Researcher: The target is an alkylated DNA repair protein from Bacteroidota.

Target sequence: MADLFESYPRQILSHDGEAVYYGAIFEIAEARSLFDALHAQTPWKHDEVVMFGKKIVTKRKMAWYADNGLAYTYASSRKEALPWTPLLLKIREQVARLSGHTYNSCLLNLYHNGGEAMGWHADNEKELQKGGAIASLSLGARRKFAFKHRKDASRVDVWLDNGSLLVMKGALQEHWLHRLPPTQKVGEPRINLTFRTIKPL

Starting nanobody, numbered sequentially along its chain: QVQLQESGGGLVQAGGSLRLSCAASAASVRFTLMGWYRQAPGKERAAAAAAEENGTTIAADSVKGRFTISRDNAKNTVYLQMNSLKPEDTAVYYCAALFEGWFMTMYWGQGTQVTVSS

Predicted starting complex, target first:
């Protein structure tokens, strides 16, 4: 449940980077409509790899969209980006306008329930444009998102509500790890749209 | 940015033992699976042994009972204890680790030579 007295946008980290939580940027009905459209039209696939004779498959599903010419070597394996849809371009335009940043890629993740999660990590791959922001739009089920500072005891939690935007920027990825913790309390699906700026090759 | 560094290779007589270690440079992240591949002269790289984050182990039939894998999650380090070594265990041993970020990503070490003399 969101704090009744919160004002947005709100900086949620005290140091070593910026995480700006905008709260809901879509009305409830519009967020539901976006969820339904993206859920239906997105060609969702599990990510998979074969390692040690074992096929390892994610429980969550994903789809990756990017500008032409950017998608061929992302993340150590060859991943083909899908061409933007009119719906995703509209969303990207609004996210770019609100955040003051530009994005040339979007990774969609479908978490079917709270048991599907993302472990501690940072988004600091070489392919990302230096100085770029990372915008996370959440649709569907409300989930906790957690930050942990790499060197001190600082921890920050934020609840990512339906239709909400979180923008991560500055030195955040150098100093913080973040994750989407698993929970048995959520049975409904969540779609996350992560907008990023990938360097051209 | 993950780099894997192997150590512990060398020359050993048949019947002897070696302990390989592999440390990941990004100690603050966790790997779903860490383990060892090996490539014998003139052969394709093949899986030898792996350990999951929860301690579950996987080993190829050719090394079961002789090789024991373990990992230290706090140090992001995986160890391969190789006992009862045979000349056919001669190979370059490569550390490999699976990270589940935005995409699943497999990182590789540069390899360490193990030579077993008869």
């Amino acid at each position: 449940m969101a704090d009744l007295f919160e004002s947005y946008p709100r900086q949620i980290l005290s140091h070593d980077g910026e995480a700006v939580y905008y709260g809901a940027i879509f009305e409830i009905a519009e967020a539901r409509s976006l969820f339904d459209a993206l859920h239906a039209q997105t060609p969702w696939k599990h990510d998979e790899v074969v390692m040690f004779g074992k096929k390892i498959v994610t429980k969550r599903k994903m789809a990756w969209y990017a500008d032409n010419g950017l998608a061929y070597t992302y993340a150590s394996s060859r991943k083909e980006a899908l061409p933007w849809t009119p719906l995703l371009l509209k969303i990207r335009e609004q996210v770019a306008r609100l955040s003051g940043h530009t994005y040339n890629s979007c990774l969609l993740n479908l978490y079917h329930n709270g048991g599907e999660a993302m472990g501690w990590h940072a988004d600091n791959e070489k392919e990302l444009q230096k100085g770029g922001a990372i915008a996370s739009l959440s649709l569907g089920a409300r989930r906790k998102f957690a930050f942990k500072h790499r060197k001190d005891a600082s921890r920050v939690d934020v609840w990512l509500d339906n239709g909400s935007l979180l923008v991560m920027k500055g030195a955040l990825q150098e100093h913080w790890l973040h994750r989407l913790p698993p929970t048995q309390k959520v049975g409904e699906p969540r779609i996350n749209l992560t907008f990023r700026t990938i360097k051209p090759l | 940015q993950v780099q894997l560094q192997e150590s512990g290779g060398g020359l050993v007589q048949a019947g002897g033992s070696l302990r390989l270690s592999c440390a990941a440079s990004a100690a603050s992240v966790r790997f779903t699976l860490m383990g060892w591949y090996r490539q014998a002269p003139g052969k394709e790289r093949a899986a030898a042994a792996a350990a999951e984050e929860n301690g579950t182990t996987i080993a190829a039939d050719s090394v079961k009972g002789r090789f024991t894998i373990s990992r230290d999650n706090a140090k992001n380090t995986v160890y391969l204890q190789m006992n009862s070594l045979k000349p056919e265990d001669t190979a370059v041993y490569y550390c490999a680790a699976l990270f589940e970020g935005w995409f699943m990503t497999m990182y590789w070490g540069q390899g360490t030579q193990v030579t077993v003399s008869s």

Modeller: All structures and binding effects here are predictions from computer-built interfaces, not measurements.

Researcher: What does Ser28Met/Gly35Val/Trp102Gln do to the starting nanobody?

Modeller: Predicted binding is reduced. In CDR3, Trp102 lies against the target's Leu107, Thr194 and Arg196. Gln102 exchanges Thr194 for Met118 and adds a backbone hydrogen bond to Arg60. In CDR1, Met28 reaches target Lys148 and Val35 meets Met51, but the binder's Leu33 and Tyr37 stop packing on target Phe52. That lost hydrophobic cover may outweigh the gains. The starting design remains the reference.

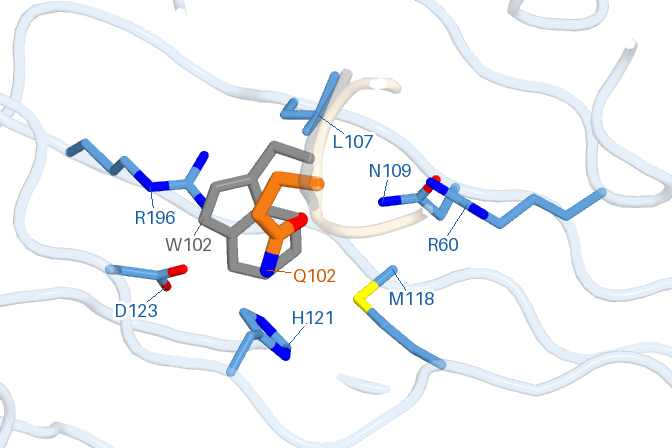
Trp102Gln near target Arg60, Leu107, Met118 and Arg196, with the old side chain gray, the new one orange and target residues blue. These views use one predicted model apiece and draw its polar contacts as dashes; only those that persist from model to model count as bonds in the text.

Researcher: And Leu33Ile/Leu98Phe/Gly101Ile?

Modeller: Predicted binding is greatly reduced, and no reliable bound arrangement emerges. In the reference, Leu33 covers target Met51 and Phe52, Leu98 fits against Val49, Met51 and Ile56, and the Gly101 backbone bonds to Arg60. Added bulk or branching could crowd these sites, but there are no trustworthy new contacts to check.

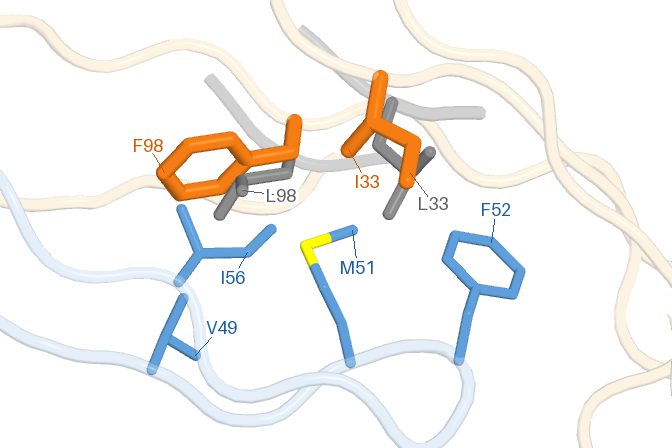
Leu98Phe and Leu33Ile beside target Val49, Met51, Phe52 and Ile56.

Researcher: How does Arg30Asp/Gly101Ser/Met104Leu compare?

Modeller: It improves predicted binding and becomes the reference. Arg30 has no stable partner, whereas Asp30 settles against target Gly119 and Trp120 and hydrogen-bonds to the Trp120 backbone. Ser101 keeps the backbone bond to Arg60. Leu104, like methionine, bonds to Asp47 through its backbone and nestles among Asp47, Glu48, Val49, Ile56 and Thr58. The new CDR1 anchor is a plausible cause, though the replacements arrive together.

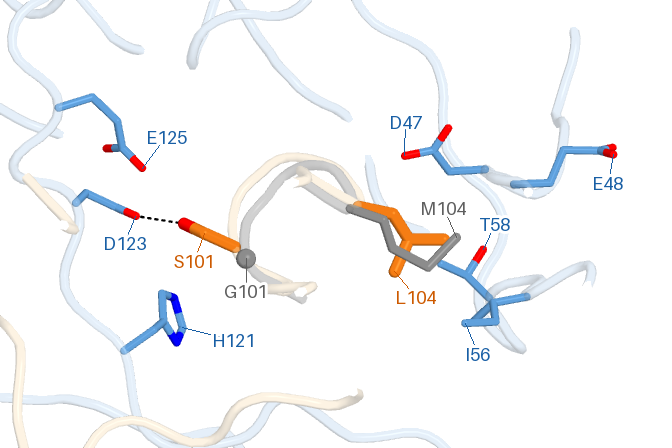
Met104Leu and Gly101Ser with target Asp47, Ile56, Thr58, His121 and Glu125.

Researcher: What happens with Ser28Gly/Trp102Ala/Met106Ser?

Modeller: Predicted binding is improved, so these replacements carry forward too. Trp102, which in the reference touches target Tyr74, Leu128, Arg196 and Ile198, gives way to an alanine that retains only the backbone bond to Arg60. Ser106 keeps Met51 but loses Val49, and position 28 remains peripheral. The contacts don't explain the gain; smaller side chains may let the loops sit with less strain.

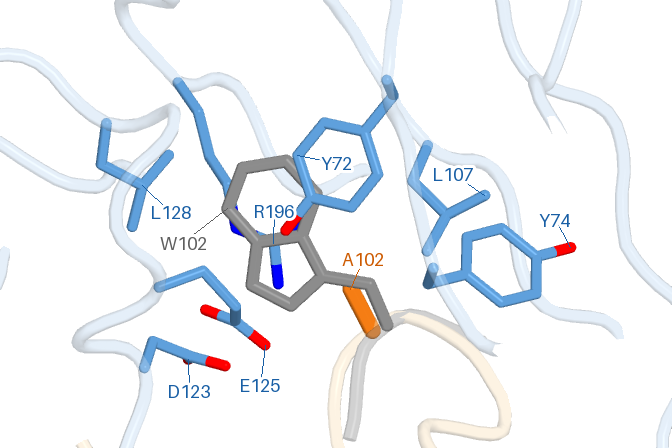
Trp102Ala near target Tyr74, Leu107, Leu128 and Arg196.

Researcher: What about Gly28Leu/Val29Ile/Thr105Arg?

Modeller: Predicted binding is essentially unchanged, and the reference stays. Leu28 reaches target Lys148, while Ile29 rests on Leu177 just as valine does. Thr105 leans on Tyr74; Arg105 instead lies along Glu125 and forms a salt bridge with Glu127. It also comes near the positive Lys126, which may offset that attraction.

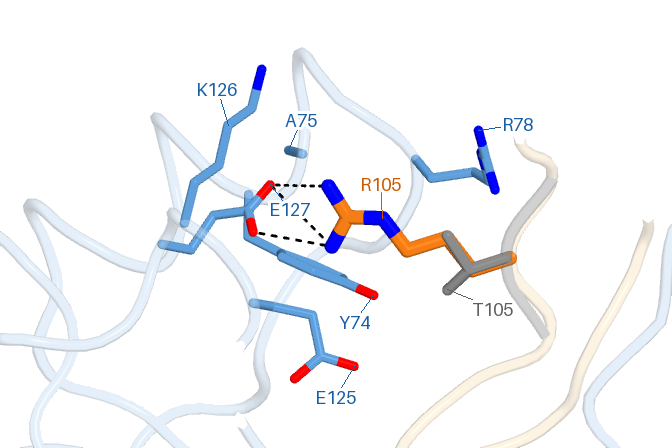
Thr105Arg with target Tyr74, Glu125, Lys126 and Glu127.

Researcher: And Val29Ile/Thr32Pro/Glu52Asp?

Modeller: This also leaves predicted binding about the same. Ile29 again meets target Leu177, and Pro32 gives up only a glancing touch on Ile56. The shorter Asp52 in CDR2 loses the salt bridge to target Lys54, and binder residues 101 and 102 lose their backbone bonds to Arg60. Either those links are dispensable here, or new packing of binder Ala96 on target Phe52 compensates.

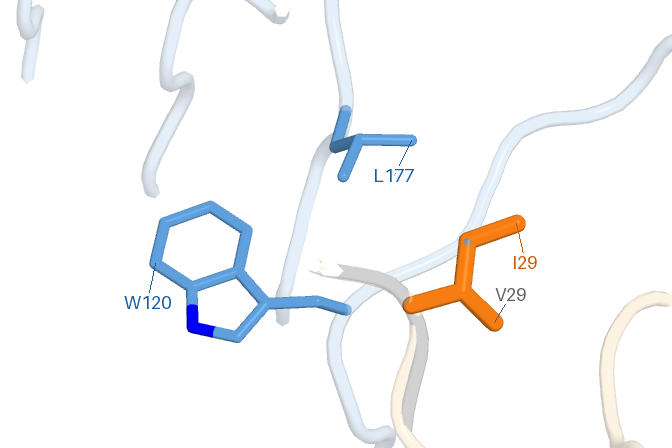
Val29Ile beside target Trp120 and Leu177.

Researcher: How does Leu98Ser/Phe103Tyr/Leu104Phe fare?

Modeller: Predicted binding is sharply reduced. Small, polar Ser98 abandons the target's hydrophobic Val49, Met51 and Ile56 patch, only brushing Met51. Phe103 fills a pocket that includes Asp47, Met62, Trp64 and Lys79; Tyr103 leaves those residues and hydrogen-bonds to Tyr72 and Glu125. Phe104 preserves leucine's contacts. The new polar bonds probably cannot repay the packing lost at 98 and 103.

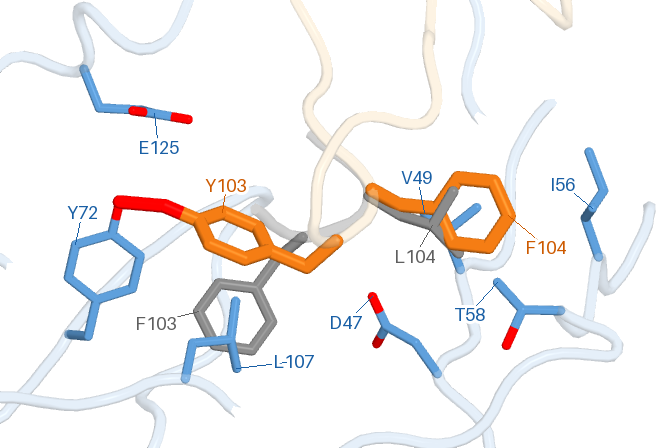
Phe103Tyr and Leu104Phe with target Asp47, Val49, Ile56, Tyr72 and Glu125.

Researcher: What does Leu33Met/Phe99Leu/Thr105Arg give?

Modeller: Improved predicted binding, and a new reference. Met33 keeps leucine's contacts with target Phe52 and Ile56, while Leu99 largely withdraws from His121, where phenylalanine packs. Arg105 pairs with Glu127 and lies along Glu125, this time keeping Tyr74 and avoiding Lys126. Binder Ala96 also gains Phe52, and Glu100 gains Thr58. Arginine suits that acidic loop, but it also appears in an unchanged mutant, so it cannot take sole credit.

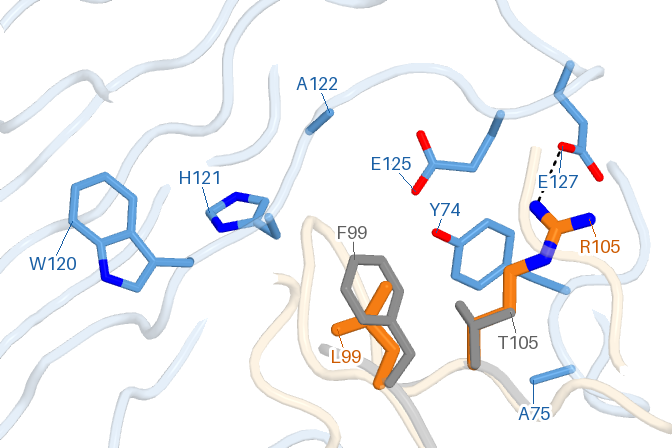
Thr105Arg and Phe99Leu with target Tyr74, His121, Glu125 and Glu127.

Researcher: What is the effect of Gly28Arg/Gly35Tyr/Leu98Ala?

Modeller: A large reduction in predicted binding. Unlike glycine, Arg28 hydrogen-bonds with the target's Lys148 to Arg150 stretch, but it brings positive charge close to Lys148 and Arg155. Ala98 is too short to do more than graze Met51 and Ile56. Tyr35 moves onto those residues, while binder Met33 and Ala96 lose target Phe52. Both charge repulsion and a disturbed hydrophobic patch could contribute.

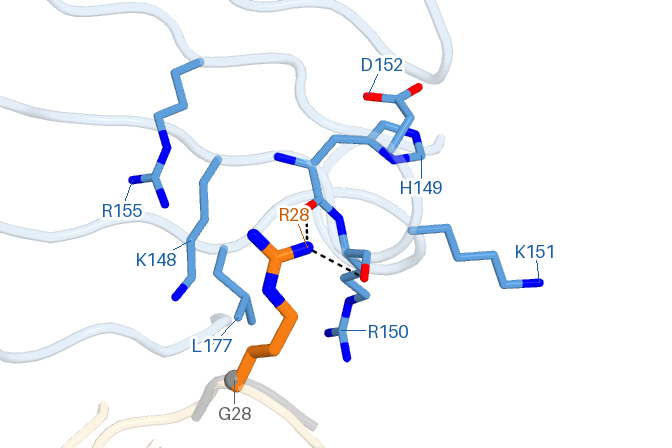
Gly28Arg near target Lys148, His149, Arg150 and Arg155.

Researcher: And Asp30Glu/Thr32Leu/Ser101Ala?

Modeller: Predicted binding holds roughly steady. Glu30 reproduces aspartate's hold on target Gly119 and Trp120, and Leu32, like threonine, hardly reaches Ile56. Ala101 keeps the Arg60 backbone bond and His121 packing but lacks the hydroxyl that bonds to Glu125. That hydrogen bond therefore seems optional.

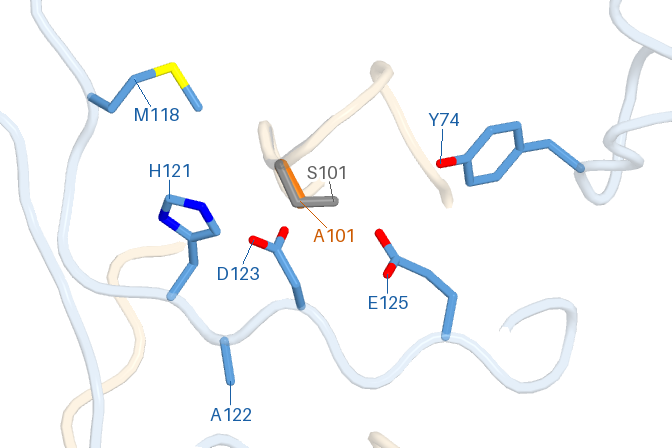
Ser101Ala beside target His121 and Glu125.

Researcher: How about Asp30Arg/Leu98Ile/Phe103Tyr?

Modeller: Here predicted binding is reduced. Restoring Arg30 removes the hydrogen bonds to target Trp120, consistent with that anchor mattering. Ile98 keeps Val49 and Met51 but trades Ile56 for Phe52. Tyr103 again bonds to Glu125 and leaves Asp47, Met62, Trp64 and Lys79. A new salt bridge from binder Arg105 to Glu125 apparently does not cover these losses.

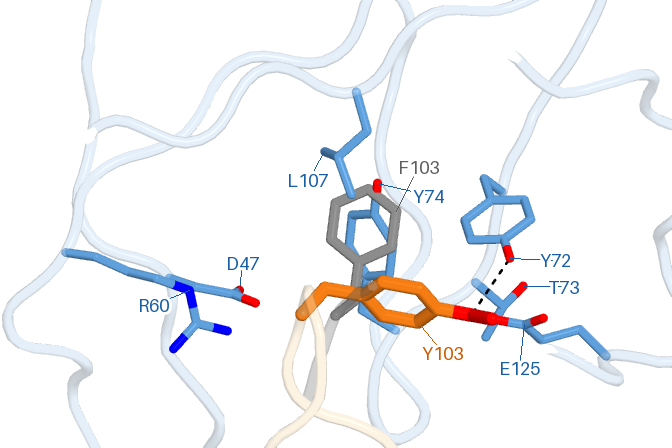
Phe103Tyr with target Asp47, Tyr72, Tyr74, Leu107 and Glu125.

Researcher: What does Gly35Ile/Phe103Trp/Ser106Leu do?

Modeller: It reduces predicted binding. Trp103 touches the same pocket residues as phenylalanine, and Leu106 stays on target Met51. Ile35 makes little contact itself, but binder Met33 and Tyr37 lose target Phe52, including the hydrogen bond from Tyr37 to its backbone. Valine, tyrosine and isoleucine at 35 all coincide with lost Phe52 contacts, suggesting that glycine leaves room the interface needs.

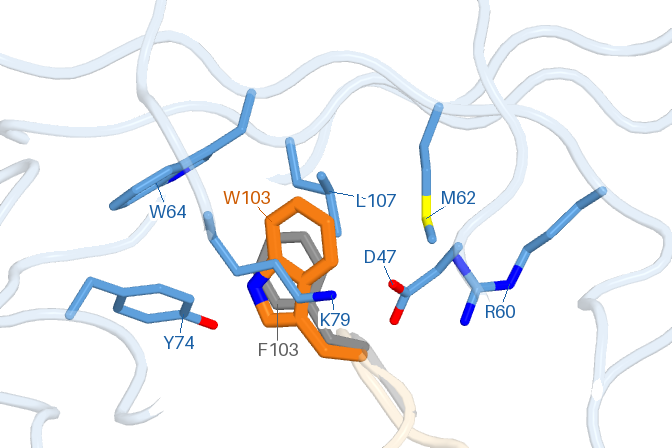
Phe103Trp among target Asp47, Met62, Trp64, Tyr74, Lys79 and Leu107.

Researcher: And Val29Ile/Thr32Ile/Ala102Gly?

Modeller: Predicted binding is effectively unchanged. Ile29 keeps target Leu177, and Ile32 finds no lasting partner. Gly102 retains alanine's bond to Arg60, which needs only the backbone. Binder Ser101 loses its own Arg60 bond, while Leu99 gains packing on His121. Positions 29 and 32 seem fairly tolerant.

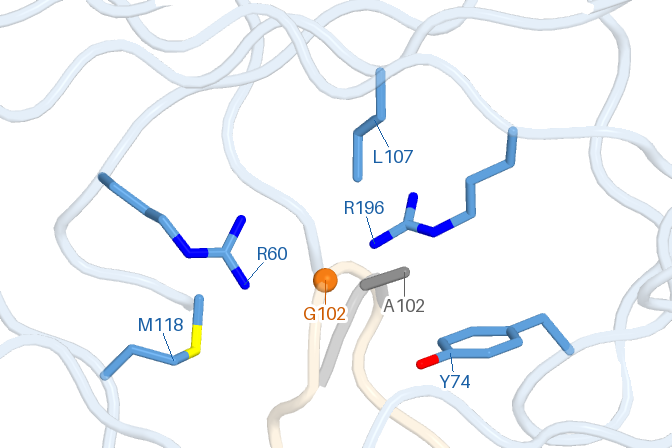
Ala102Gly near target Arg60, Tyr74 and Leu107.

Researcher: What comes of Met33Tyr/Ser101Leu/Phe103Tyr?

Modeller: No real change in predicted binding, so the reference stands. Tyr33 keeps target Phe52 and Ile56 and adds a hydrogen bond to Lys54. Leu101 packs on Glu125 in place of serine's hydrogen bond, while binder Arg105 and Tyr107 gain polar links to that glutamate. This time Tyr103 keeps all of phenylalanine's pocket contacts. Tyrosine thus seems acceptable when the ring stays seated.

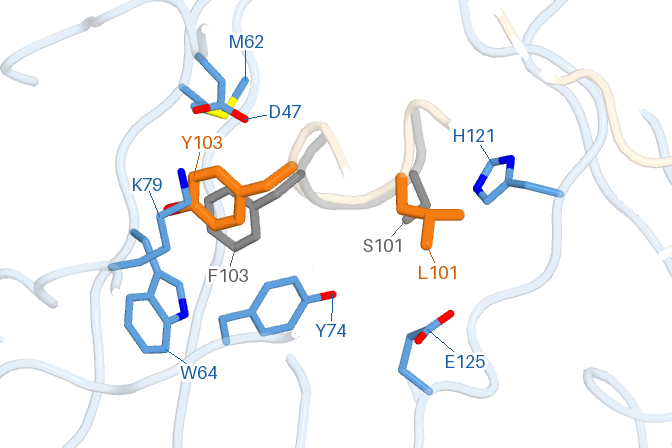
Phe103Tyr and Ser101Leu with target Met62, Trp64, Tyr74, His121 and Glu125.

Researcher: How does Ala97Arg/Leu98Ile/Leu104Ile compare?

Modeller: Predicted binding is strongly reduced, and the nanobody shifts on the target. Arg97 finds no steady partner where alanine skims target Met51, and Ile98 loses Val49. Ile104 leaves the site around Asp47, backbone bond included, and ends up against Met118 and His121. Binder Phe103 also loses Asp47, and Ala102 loses Arg60. Isoleucine branches close to the backbone and may distort CDR3, though the bulky Arg97 could also be responsible.

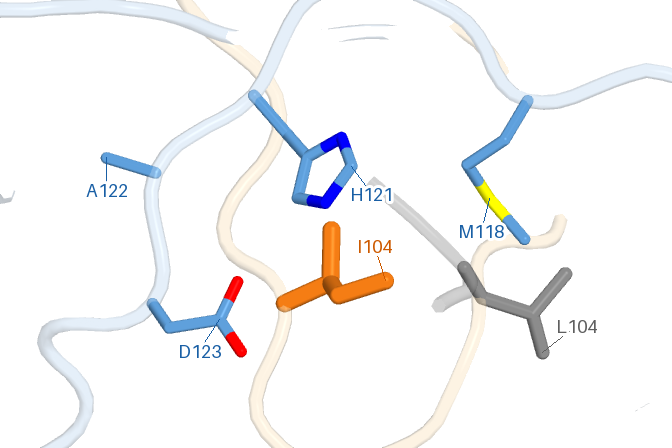
Leu104Ile with target Met118 and His121, the old binder laid onto the new pose.

Researcher: And Asp30Thr/Ser101Ala/Leu104Arg?

Modeller: Predicted binding is reduced. Thr30 keeps the hydrogen bonds to target Trp120 but no longer packs on it, and Ala101 loses its hold on Arg60, His121 and Glu125. Arg104 forms a salt bridge with Asp47 yet gives up leucine's packing on Asp47, Glu48 and Ile56. Binder Glu100 also loses packing on Thr58 and Arg60. Since Ala101 is tolerated elsewhere, a charge in this partly hydrophobic site is a reasonable suspect.

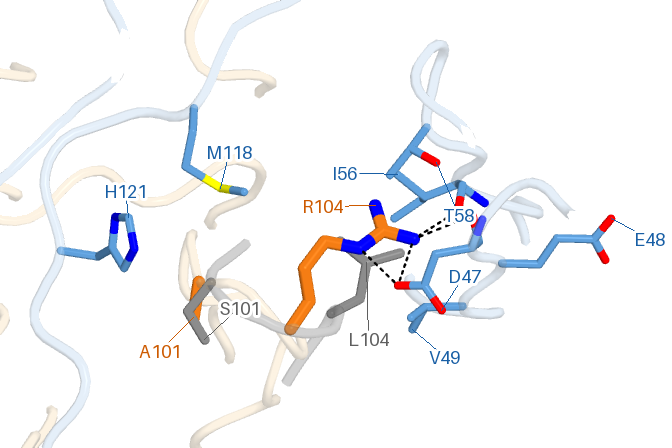
Leu104Arg and Ser101Ala with target Asp47, Val49, Ile56, Thr58 and His121.

Researcher: Which design is best overall?

Modeller: The one carrying Ser28Gly/Arg30Asp/Leu33Met/Phe99Leu/Gly101Ser/Trp102Ala/Met104Leu/Thr105Arg/Met106Ser. Its predicted binding is greatly improved over the start, and its interface is modelled with confidence.

Its sequence is: QVQLQESGGGLVQAGGSLRLSCAASAAGVDFTMMGWYRQAPGKERAAAAAAEENGTTIAADSVKGRFTISRDNAKNTVYLQMNSLKPEDTAVYYCAALLESAFLRSYWGQGTQVTVSS

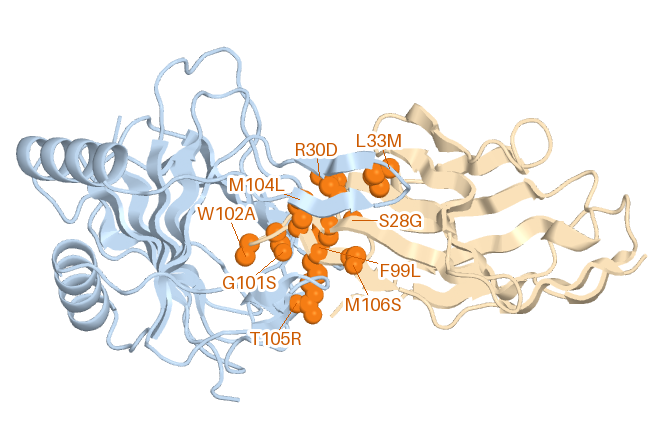
The whole final complex, with the target pale blue, the binder pale orange and side chains that differ from the start as orange spheres.

Researcher: What does this target want from a binder?

Modeller: The predictions favor hydrophobic cover for its Val49, Met51, Phe52 and Ile56. On the binder, that means leucine at 98, glycine at 35, and Met33 and framework Tyr37 against target Phe52. They favor an aromatic ring at 103, most reliably phenylalanine, seated among target Met62, Trp64, Tyr74 and Leu107. Beside it, leucine or methionine at 104 fits the site around target Asp47 and Ile56.

Around that core, they favor aspartate or glutamate at binder position 30 against the target's Trp120 backbone, Glu100 paired with target Arg60, and a small residue at 102. Arg105 can pair with target Glu127, preferably clear of Lys126.

They disfavor enlarging 35, shrinking or reshaping 98, isoleucine or arginine at 104, and arginine at 28 or 30, although each is seen only alongside other replacements. Extra polar bonds seldom appear to repay lost hydrophobic packing.